# A minibinder against a RelE/ParE family toxin

## The starting interface

The starting design is a 90-residue minibinder that sits across strands and helices of its target, a type II toxin-antitoxin system RelE/ParE family toxin from Eubacteriales. All structures and binding effects described here are computed, not measured.

Target sequence: MRIKFKKTAVEDMRATERYIREQLNNPSAAAKLTRRVYDAIMLLEDNPFMGTELCSRYAVDTDIRFLVVAKQIVFYRVVGNEYVEVTRVLDGRQDYMALLF

Starting binder sequence: DEEPKLSKKEQKKLGKKVMKIMKKVAKKEPDPEGFDVPEIIRIVQKFFKKEGISDVDGYLVLEQLVKDAPSDTQSQLLAALAAIYAKILK

Backbone model:
């Protein structure tokens, strides 16, 4: 199944990389996290339903699924059994419910 | 992987070519708000291999692309994708 990234997901990944590299002064950790998150997203090509349904954890009416990768949460949905749409990549300690909706 | 071989001028020139390639691939997307990121990365990888560009030089080309990217929304999004790919190379 093909994987498409929404603009917001690309922006989220770049913002996290920049924050770790520049604000935390840790370019090695920034690169490693970026690679780990990307590699985990690529697993969805062959395993589109491996993520947890958001509605199973919260009382919300949504088809959003998520993966947890090194304290980051990848939010995605499976669109019409045709492709995976990665919508956001957010820190698990954020108020991500406010950002998703 | 050893030492960079490209000059700054060559890095800028190749960065413009990579941005052009990325924009061409992005135009083929059925959803203009969504990116087939794996496809874009594969095509840039093929370009680097065809041109004999090492991973070290490829990293530098992508970093120069990010620095030189125009300010419009599409160019900035593709530059963000190039920044992600640069971290994969490293």
């Amino acid at each position: 199944m093909r994987i498409k990234f929404k603009k917001t997901a690309v922006e989220d990944m770049r913002a996290t990389e920049r924050y770790i590299r520049e604000q935390l002064n840790n370019p090695s950790a920034a690169a490693k996290l970026t690679r780990r998150v990307y590699d985990a997203i690529m697993l969805l090509e062959d395993n589109p339903f491996m993520g947890t349904e958001l509605c199973s954890r919260y009382a919300v009416d949504t088809d959003i699924r998520f993966l947890v990768v090194a304290k980051q949460i990848v939010f995605y949905r499976v669109v019409g059994n045709e492709y995976v749409e990665v919508t956001r990549v957010l820190d698990g300690r954020q108020d991500y419910m406010a950002l998703l909706f | 992987d050893e030492e960079p071989k490209l000059s700054k001028k060559e890095q800028k020139k190749l960065g413009k070519k990579v941005m052009k390639i990325m924009k061409k691939v992005a135009k083929k997307e059925p959803d203009p708000e969504g990116f087939d990121v794996p496809e874009i990365i594969r095509i840039v990888q093929k370009f680097f291999k065809k041109e004999g560009i090492s991973d070290v030089d490829g990293y530098l080309v992508l970093e120069q692309l990010v620095k030189d990217a125009p300010s419009d929304t599409q160019s900035q999004l593709l530059a963000a994708l190039a920044a992600i790919y640069a971290k994969i190379l490293k």

A binder loop runs alongside a target strand, where binder Phe35 makes a backbone-to-backbone hydrogen bond with target Phe5. On either side, binder Glu33 and Asp36 form salt bridges with target Lys6 and Arg2. Helix 2 follows, setting Val37, Pro38 and Ile41 against the target's Phe5, Met42 and Tyr38, respectively. Binder helix 4, from Leu77 to Ile88, lies over the target's helices.

Each variant is made from, and compared with, the best design so far, called the reference. At first this is the starting design.

## The strand edge and the end of helix 4

V37I probably leaves the binder holding the target far less tightly, according to the prediction. Binder Val37, in helix 2, rests against target Phe5, whereas the isoleucine variant has no reliably modelled position on the target. Isoleucine is only one carbon larger, which suggests a closely fitted site with little spare room.

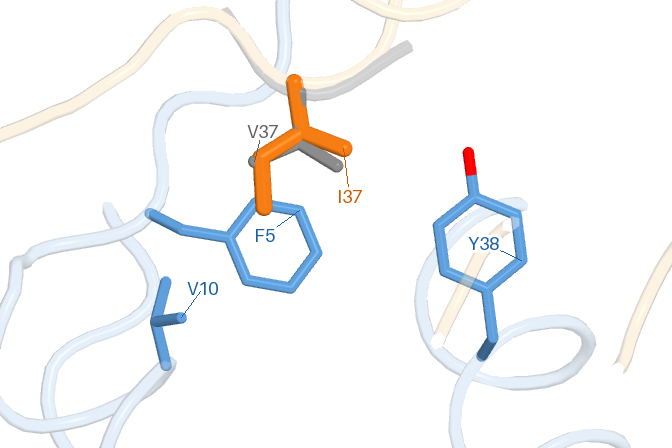
V37I, with the old side chain in gray, the new one in orange and target Phe5, Val10 and Tyr38 in blue. Here and below, any dashes link polar atoms that lie close in one sampled model; the text follows the consensus of the predictions, so the two can differ.

In silico, K87F should lower affinity for the target. Binder Lys87, in helix 4, lies against target Glu17, Ala31 and Thr34 and forms a salt bridge with Glu17. Phenylalanine keeps the packing and removes a like charge near target Arg21, while binder Leu81 gains contact with target Val10. These apparently do not make up for the lost salt bridge.

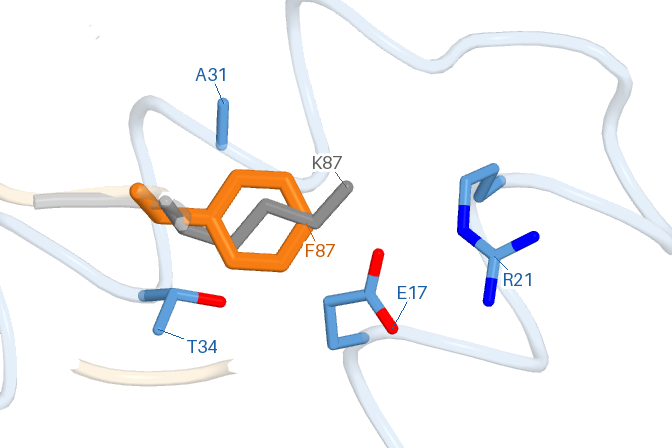
K87F beside target Glu17, Arg21, Ala31 and Thr34.

As modelled, F35R renders the binder far less sticky toward the target. Besides its backbone bond to target Phe5, the loop's Phe35 leans on target Lys7. With arginine, no dependable binding arrangement emerges. A flexible, positive side chain is plausibly a poor replacement for a ring beside a lysine.

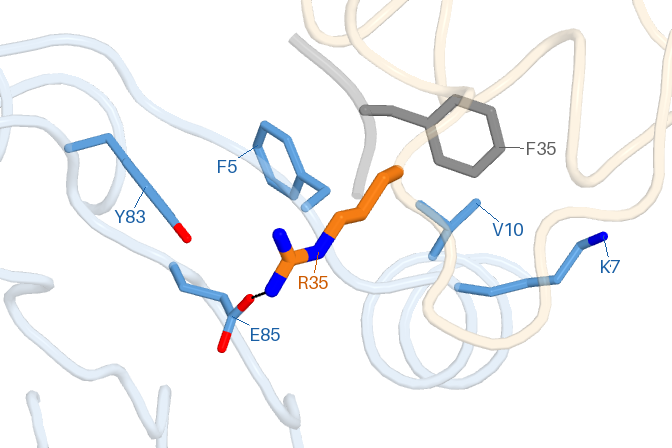
F35R with target Phe5, Lys7, Val10, Tyr83 and Glu85.

The predicted effect of F35D is strongly affinity-reducing. Although aspartate might seem a partner for target Lys7, this variant cannot be placed with confidence either. Since both charges fare badly, loss of the binder's large aromatic side chain is the likelier cause.

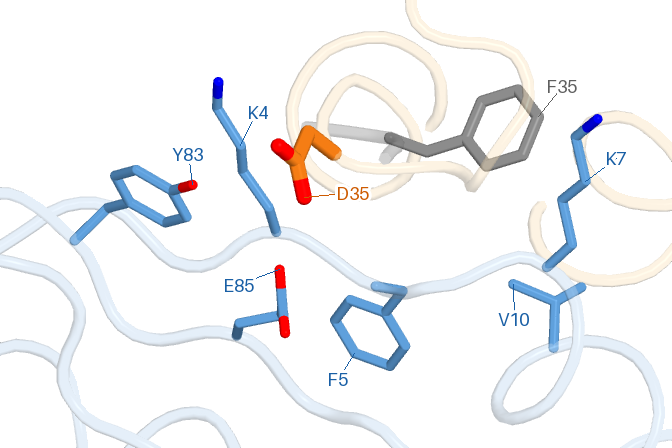
F35D laid onto the reference pose, near target Lys4, Phe5, Lys7 and Glu85.

Versus the reference, K90Q is predicted to bind better. Lys90, the binder's last residue, has no stable target contact, while glutamine just grazes target Ala31 and Arg35. Binder Ile84 also gains packing against target Thr34. The new contacts at the terminus are light, so removing a positive charge near the target's arginine may be part of the benefit. K90Q is carried forward in the new reference.

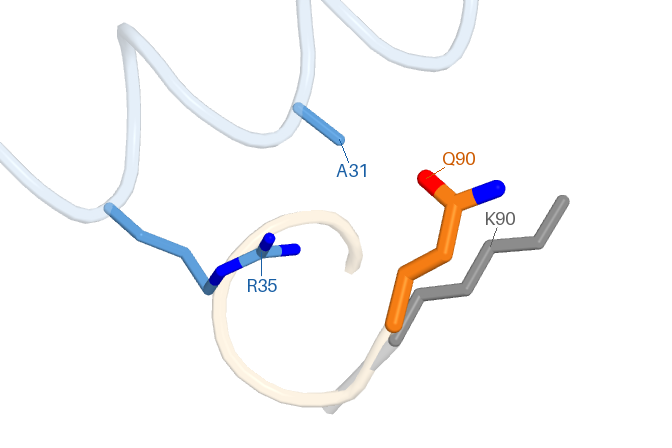
K90Q next to target Ala31 and Arg35.

Carrying I88M, the binder is expected to bind about as well as the reference. Isoleucine and methionine at this helix 4 position both lie against target Tyr38, so the contact seems to accept either a branched or a flexible hydrophobic chain. The reference keeps Ile88.

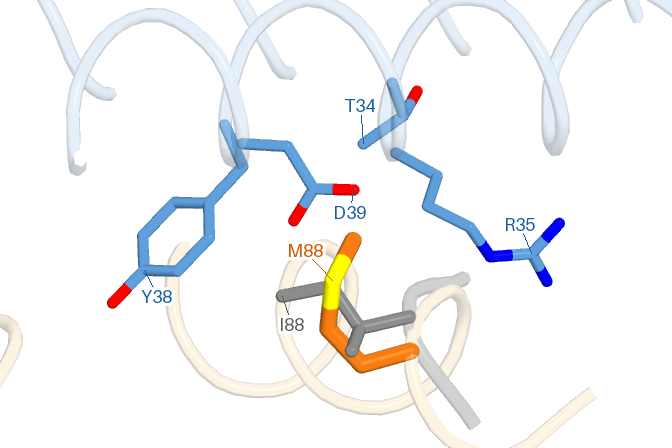
I88M with target Thr34, Arg35, Tyr38 and Asp39.

## Helix 2, the adjoining loop and the charged flanks

P38V is predicted to leave the binder attached much less tightly. Binder Pro38 nestles against target Ile3 and Met42, and the valine variant yields no trustworthy model of the complex. Proline is compact and restricts the backbone, which often suits the first turn of a helix. Valine keeps the hydrophobic character but may lose that geometry.

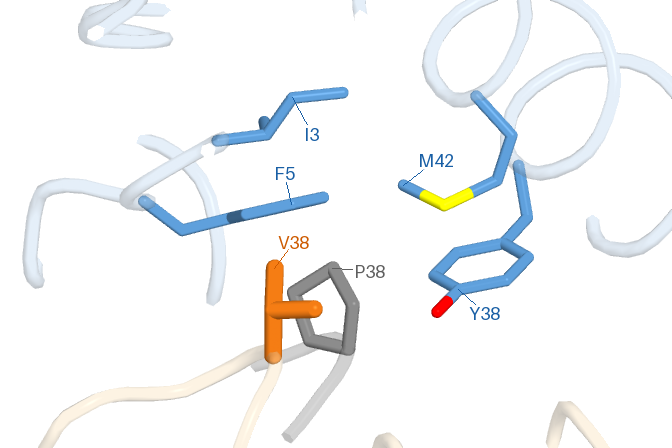
P38V laid onto the reference pose, with target Ile3, Phe5, Tyr38 and Met42.

By computation, D36Q should lower affinity sharply. In the binder loop, glutamine still touches target Arg2 but cannot reproduce the salt bridge made by Asp36. Elsewhere, binder Glu33 gains packing and a salt bridge with target Lys6, binder Leu81 meets target Val10, and binder Ile84 leaves target Thr34. A large drop despite those gains suggests that the charge pair with target Arg2 is important.

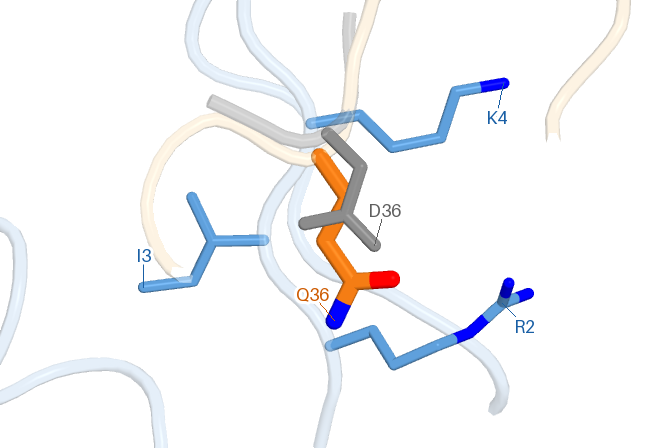
D36Q alongside target Arg2, Ile3 and Lys4.

In the model, K87R renders the binder neither noticeably more nor less sticky. Arginine preserves the lysine's packing, its salt bridge to target Glu17 and its backbone hydrogen bond to target Arg35. It comes near the like charge of target Arg14 as well as Arg21, and binder Pro38 gains contact with target Phe5. Read with K87F, this points to positive charge as the useful feature. The reference keeps Lys87.

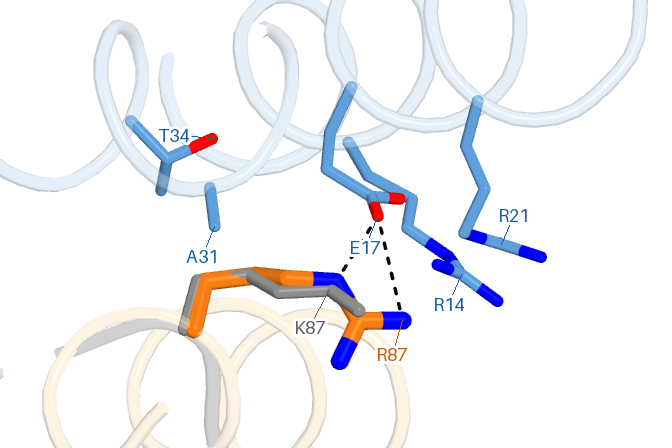
K87R among target Arg14, Glu17, Arg21, Ala31 and Thr34.

R42F is computed to be affinity-reducing. Neither arginine nor phenylalanine at this position in binder helix 2 makes a lasting contact with the target, so the contacts do not explain the result.

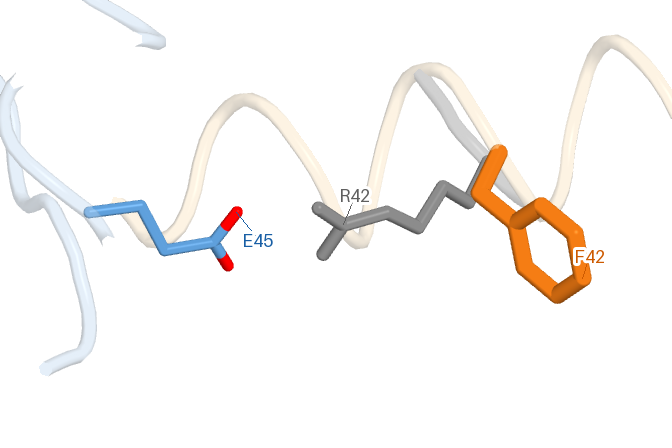
R42F shown with target Glu45.

With F35Y, the binder is probably little different from the reference in predicted affinity. Tyrosine keeps the backbone bond to target Phe5, although its packing against target Lys7 lapses, as does that of binder Ile84 against target Thr34. The contrast with arginine and aspartate suggests that an aromatic ring helps hold the loop in a suitable shape. The reference keeps Phe35.

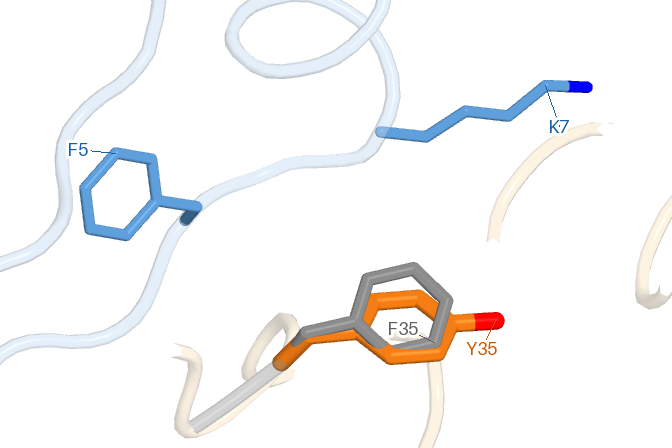
F35Y beside target Phe5 and Lys7.

The prediction for F35N is a far looser hold on the target. The binder no longer settles into a credible pose, so the phenylalanine's contacts with target Phe5 and Lys7 have no counterpart to compare. Asparagine is neutral, which strengthens the inference that the missing ring matters more than any added charge.

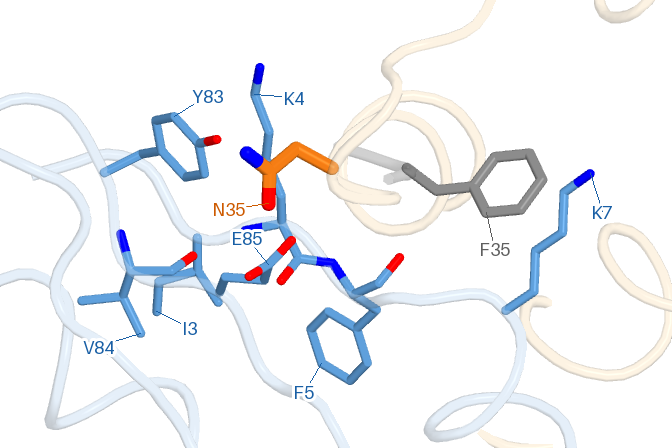
F35N laid onto the reference pose, near target Phe5, Lys7, Tyr83 and Glu85.

In silico, R42M should reduce affinity. Methionine, like the arginine it replaces, has no consistent target partner. Elsewhere, binder Glu29 loses its salt bridge to target Lys4, and binder Ile84 loses contact with target Thr34. Both hydrophobic replacements of binder Arg42 fare worse, hinting at an indirect structural or electrostatic role that the contacts leave unresolved.

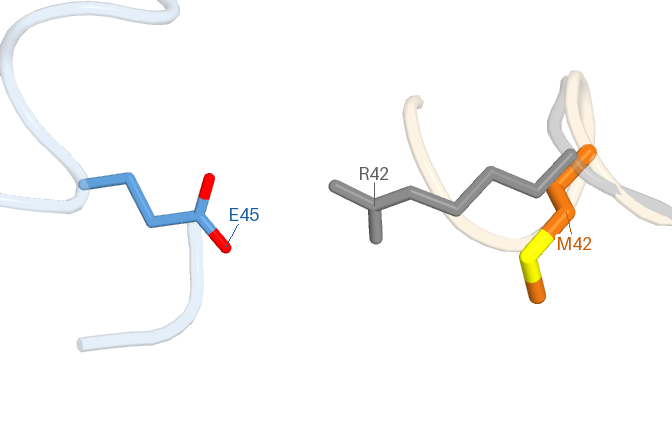
R42M shown with target Glu45.

## Around target Lys7, Tyr38 and the strands

As computed, L77E renders the binder much stickier toward the target. Leu77, in binder helix 4, lies against target Lys7 and Val10. Glutamate gives up the valine contact but stays against the lysine and adds a salt bridge to it, apparently outweighing the like charge of nearby target Glu11. Lysine offers both a hydrocarbon stem and a charged tip, and glutamate can engage both.

Binder Pro32 also gains a backbone hydrogen bond to target Lys7 and binder Pro38 reaches target Phe5, while binder Ile84 parts from target Thr34. The reference becomes L77E/K90Q.

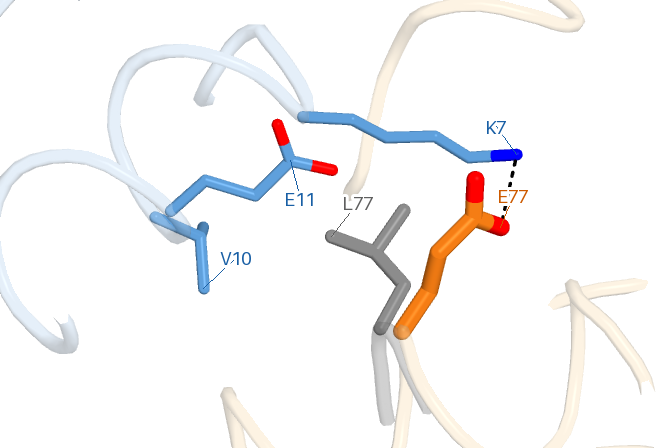
L77E with target Lys7, Val10 and Glu11.

The modelled effect of I41L is affinity-reducing. Both isomers, in binder helix 2, press against target Tyr38, so the contacts give no clear reason. Isoleucine branches closer to the backbone and may simply fit the ring better.

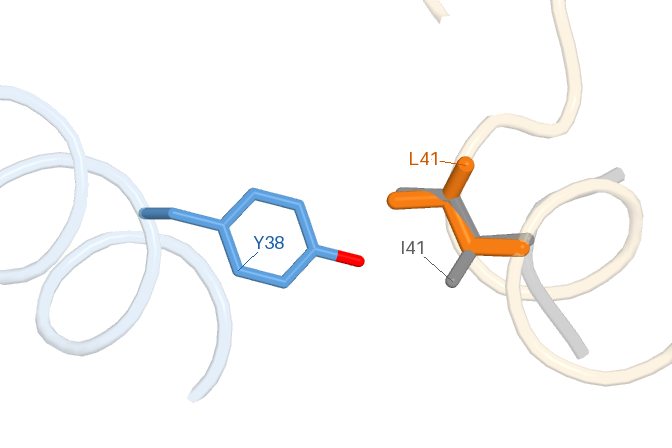
I41L next to target Tyr38.

Versus the reference, D31T is expected to bind far worse. In the binder loop, Asp31 forms a salt bridge with target Lys6 while sitting near the like charge of target Glu85. Threonine instead touches target Lys4. Binder Glu29 switches its salt bridge from target Lys4 to Arg2, and binder Pro32 and Glu33 lose their backbone hydrogen bonds to target Lys7. The aspartate therefore seems to help position this whole stretch of loop.

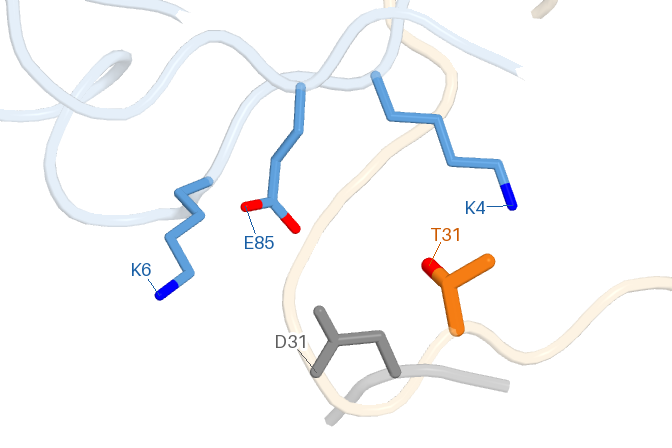
D31T with target Lys4, Lys6 and Glu85.

Carrying P38H, the design is predicted to be a far weaker binder than the reference. Binder Pro38 now fits against target Ile3, Phe5 and Met42, and with histidine the docking becomes uncertain. A larger, more polar ring is a doubtful match for this hydrophobic patch. Because valine also fares badly, proline's particular shape and rigidity are the likelier requirement.

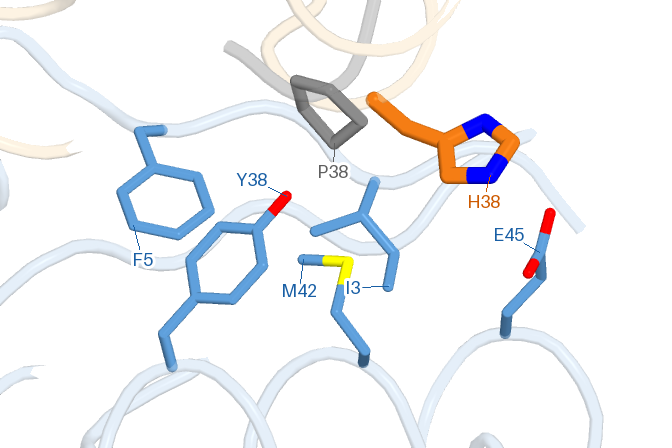
P38H laid onto the reference pose, near target Ile3, Phe5, Tyr38 and Met42.

E33L probably leaves the binder much less tightly bound, as modelled. Binder Glu33 shares a backbone-to-backbone hydrogen bond with target Lys7. Leucine loses that bond and lies against target Glu85, while binder Phe35 loses contact with target Val10. Replacing an acid beside this lysine-rich stretch of the target may shift the loop away from its backbone pairing.

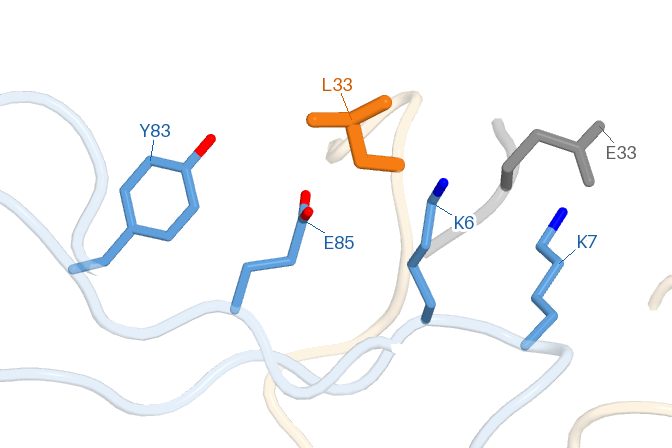
E33L among target Lys6, Lys7, Tyr83 and Glu85.

In silico, G34I should raise affinity for the target. The binder loop's Gly34 only brushes target Phe5, Lys6 and Lys7, whereas isoleucine settles against target Lys4 and Glu85. Binder Glu29 also gains packing against target Lys4. A beta-branched side chain suits an extended backbone and may cover strand surface that glycine leaves bare.

The gain comes although binder Asp31 loses its salt bridge to target Lys6 and binder Phe35 leaves target Val10. Those contacts alone are thus unlikely to explain the D31T and E33L results. G34I is carried forward.

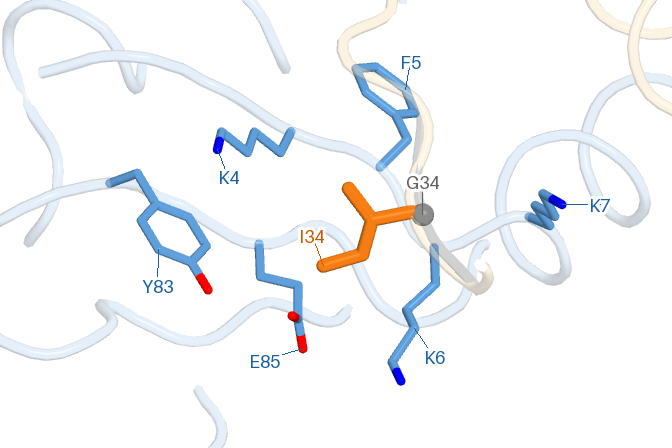
G34I with target Lys4, Phe5, Lys6, Lys7, Tyr83 and Glu85.

## The interface as a whole

The best design of the series is G34I/L77E/K90Q. It is predicted to bind far better than the starting design, and its interface is modelled with confidence.

Final binder sequence: DEEPKLSKKEQKKLGKKVMKIMKKVAKKEPDPEIFDVPEIIRIVQKFFKKEGISDVDGYLVLEQLVKDAPSDTQSQELAALAAIYAKILQ

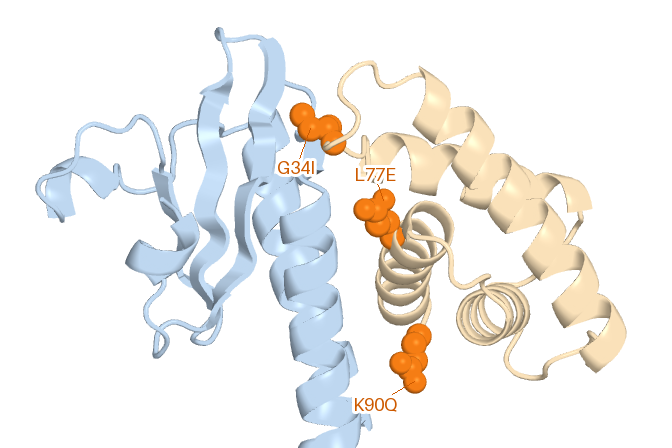
The final complex, with the target in pale blue, the binder in pale orange and the G34I/L77E/K90Q side chains as orange spheres.

Along the target's strand edge, the predictions favor a binder loop whose backbone pairs with target Phe5 and Lys7. That loop does best with acids at 31, 33 and 36, the last facing target Arg2, with isoleucine over glycine at 34, and with phenylalanine or tyrosine at 35. In helix 2 they favor closely fitted hydrophobic residues, Val37, Pro38 and Ile41, over the target's Ile3, Phe5, Tyr38 and Met42.

In helix 4, the predicted preference is for complementary charge: glutamate at 77 for target Lys7, and lysine or arginine at 87 for target Glu17. Binder position 88 takes isoleucine or methionine, and glutamine is preferred to lysine at 90. Binder Ala80, Ala83 and Ile84 supply further packing, though no variant tests them.

The predictions argue against charged or small polar residues at binder position 35, against replacing Pro38, and against neutralizing the loop acids at 31, 33 and 36. They also disfavor hydrophobic residues at 42 and 87, and even modest changes of shape at 37 and 41.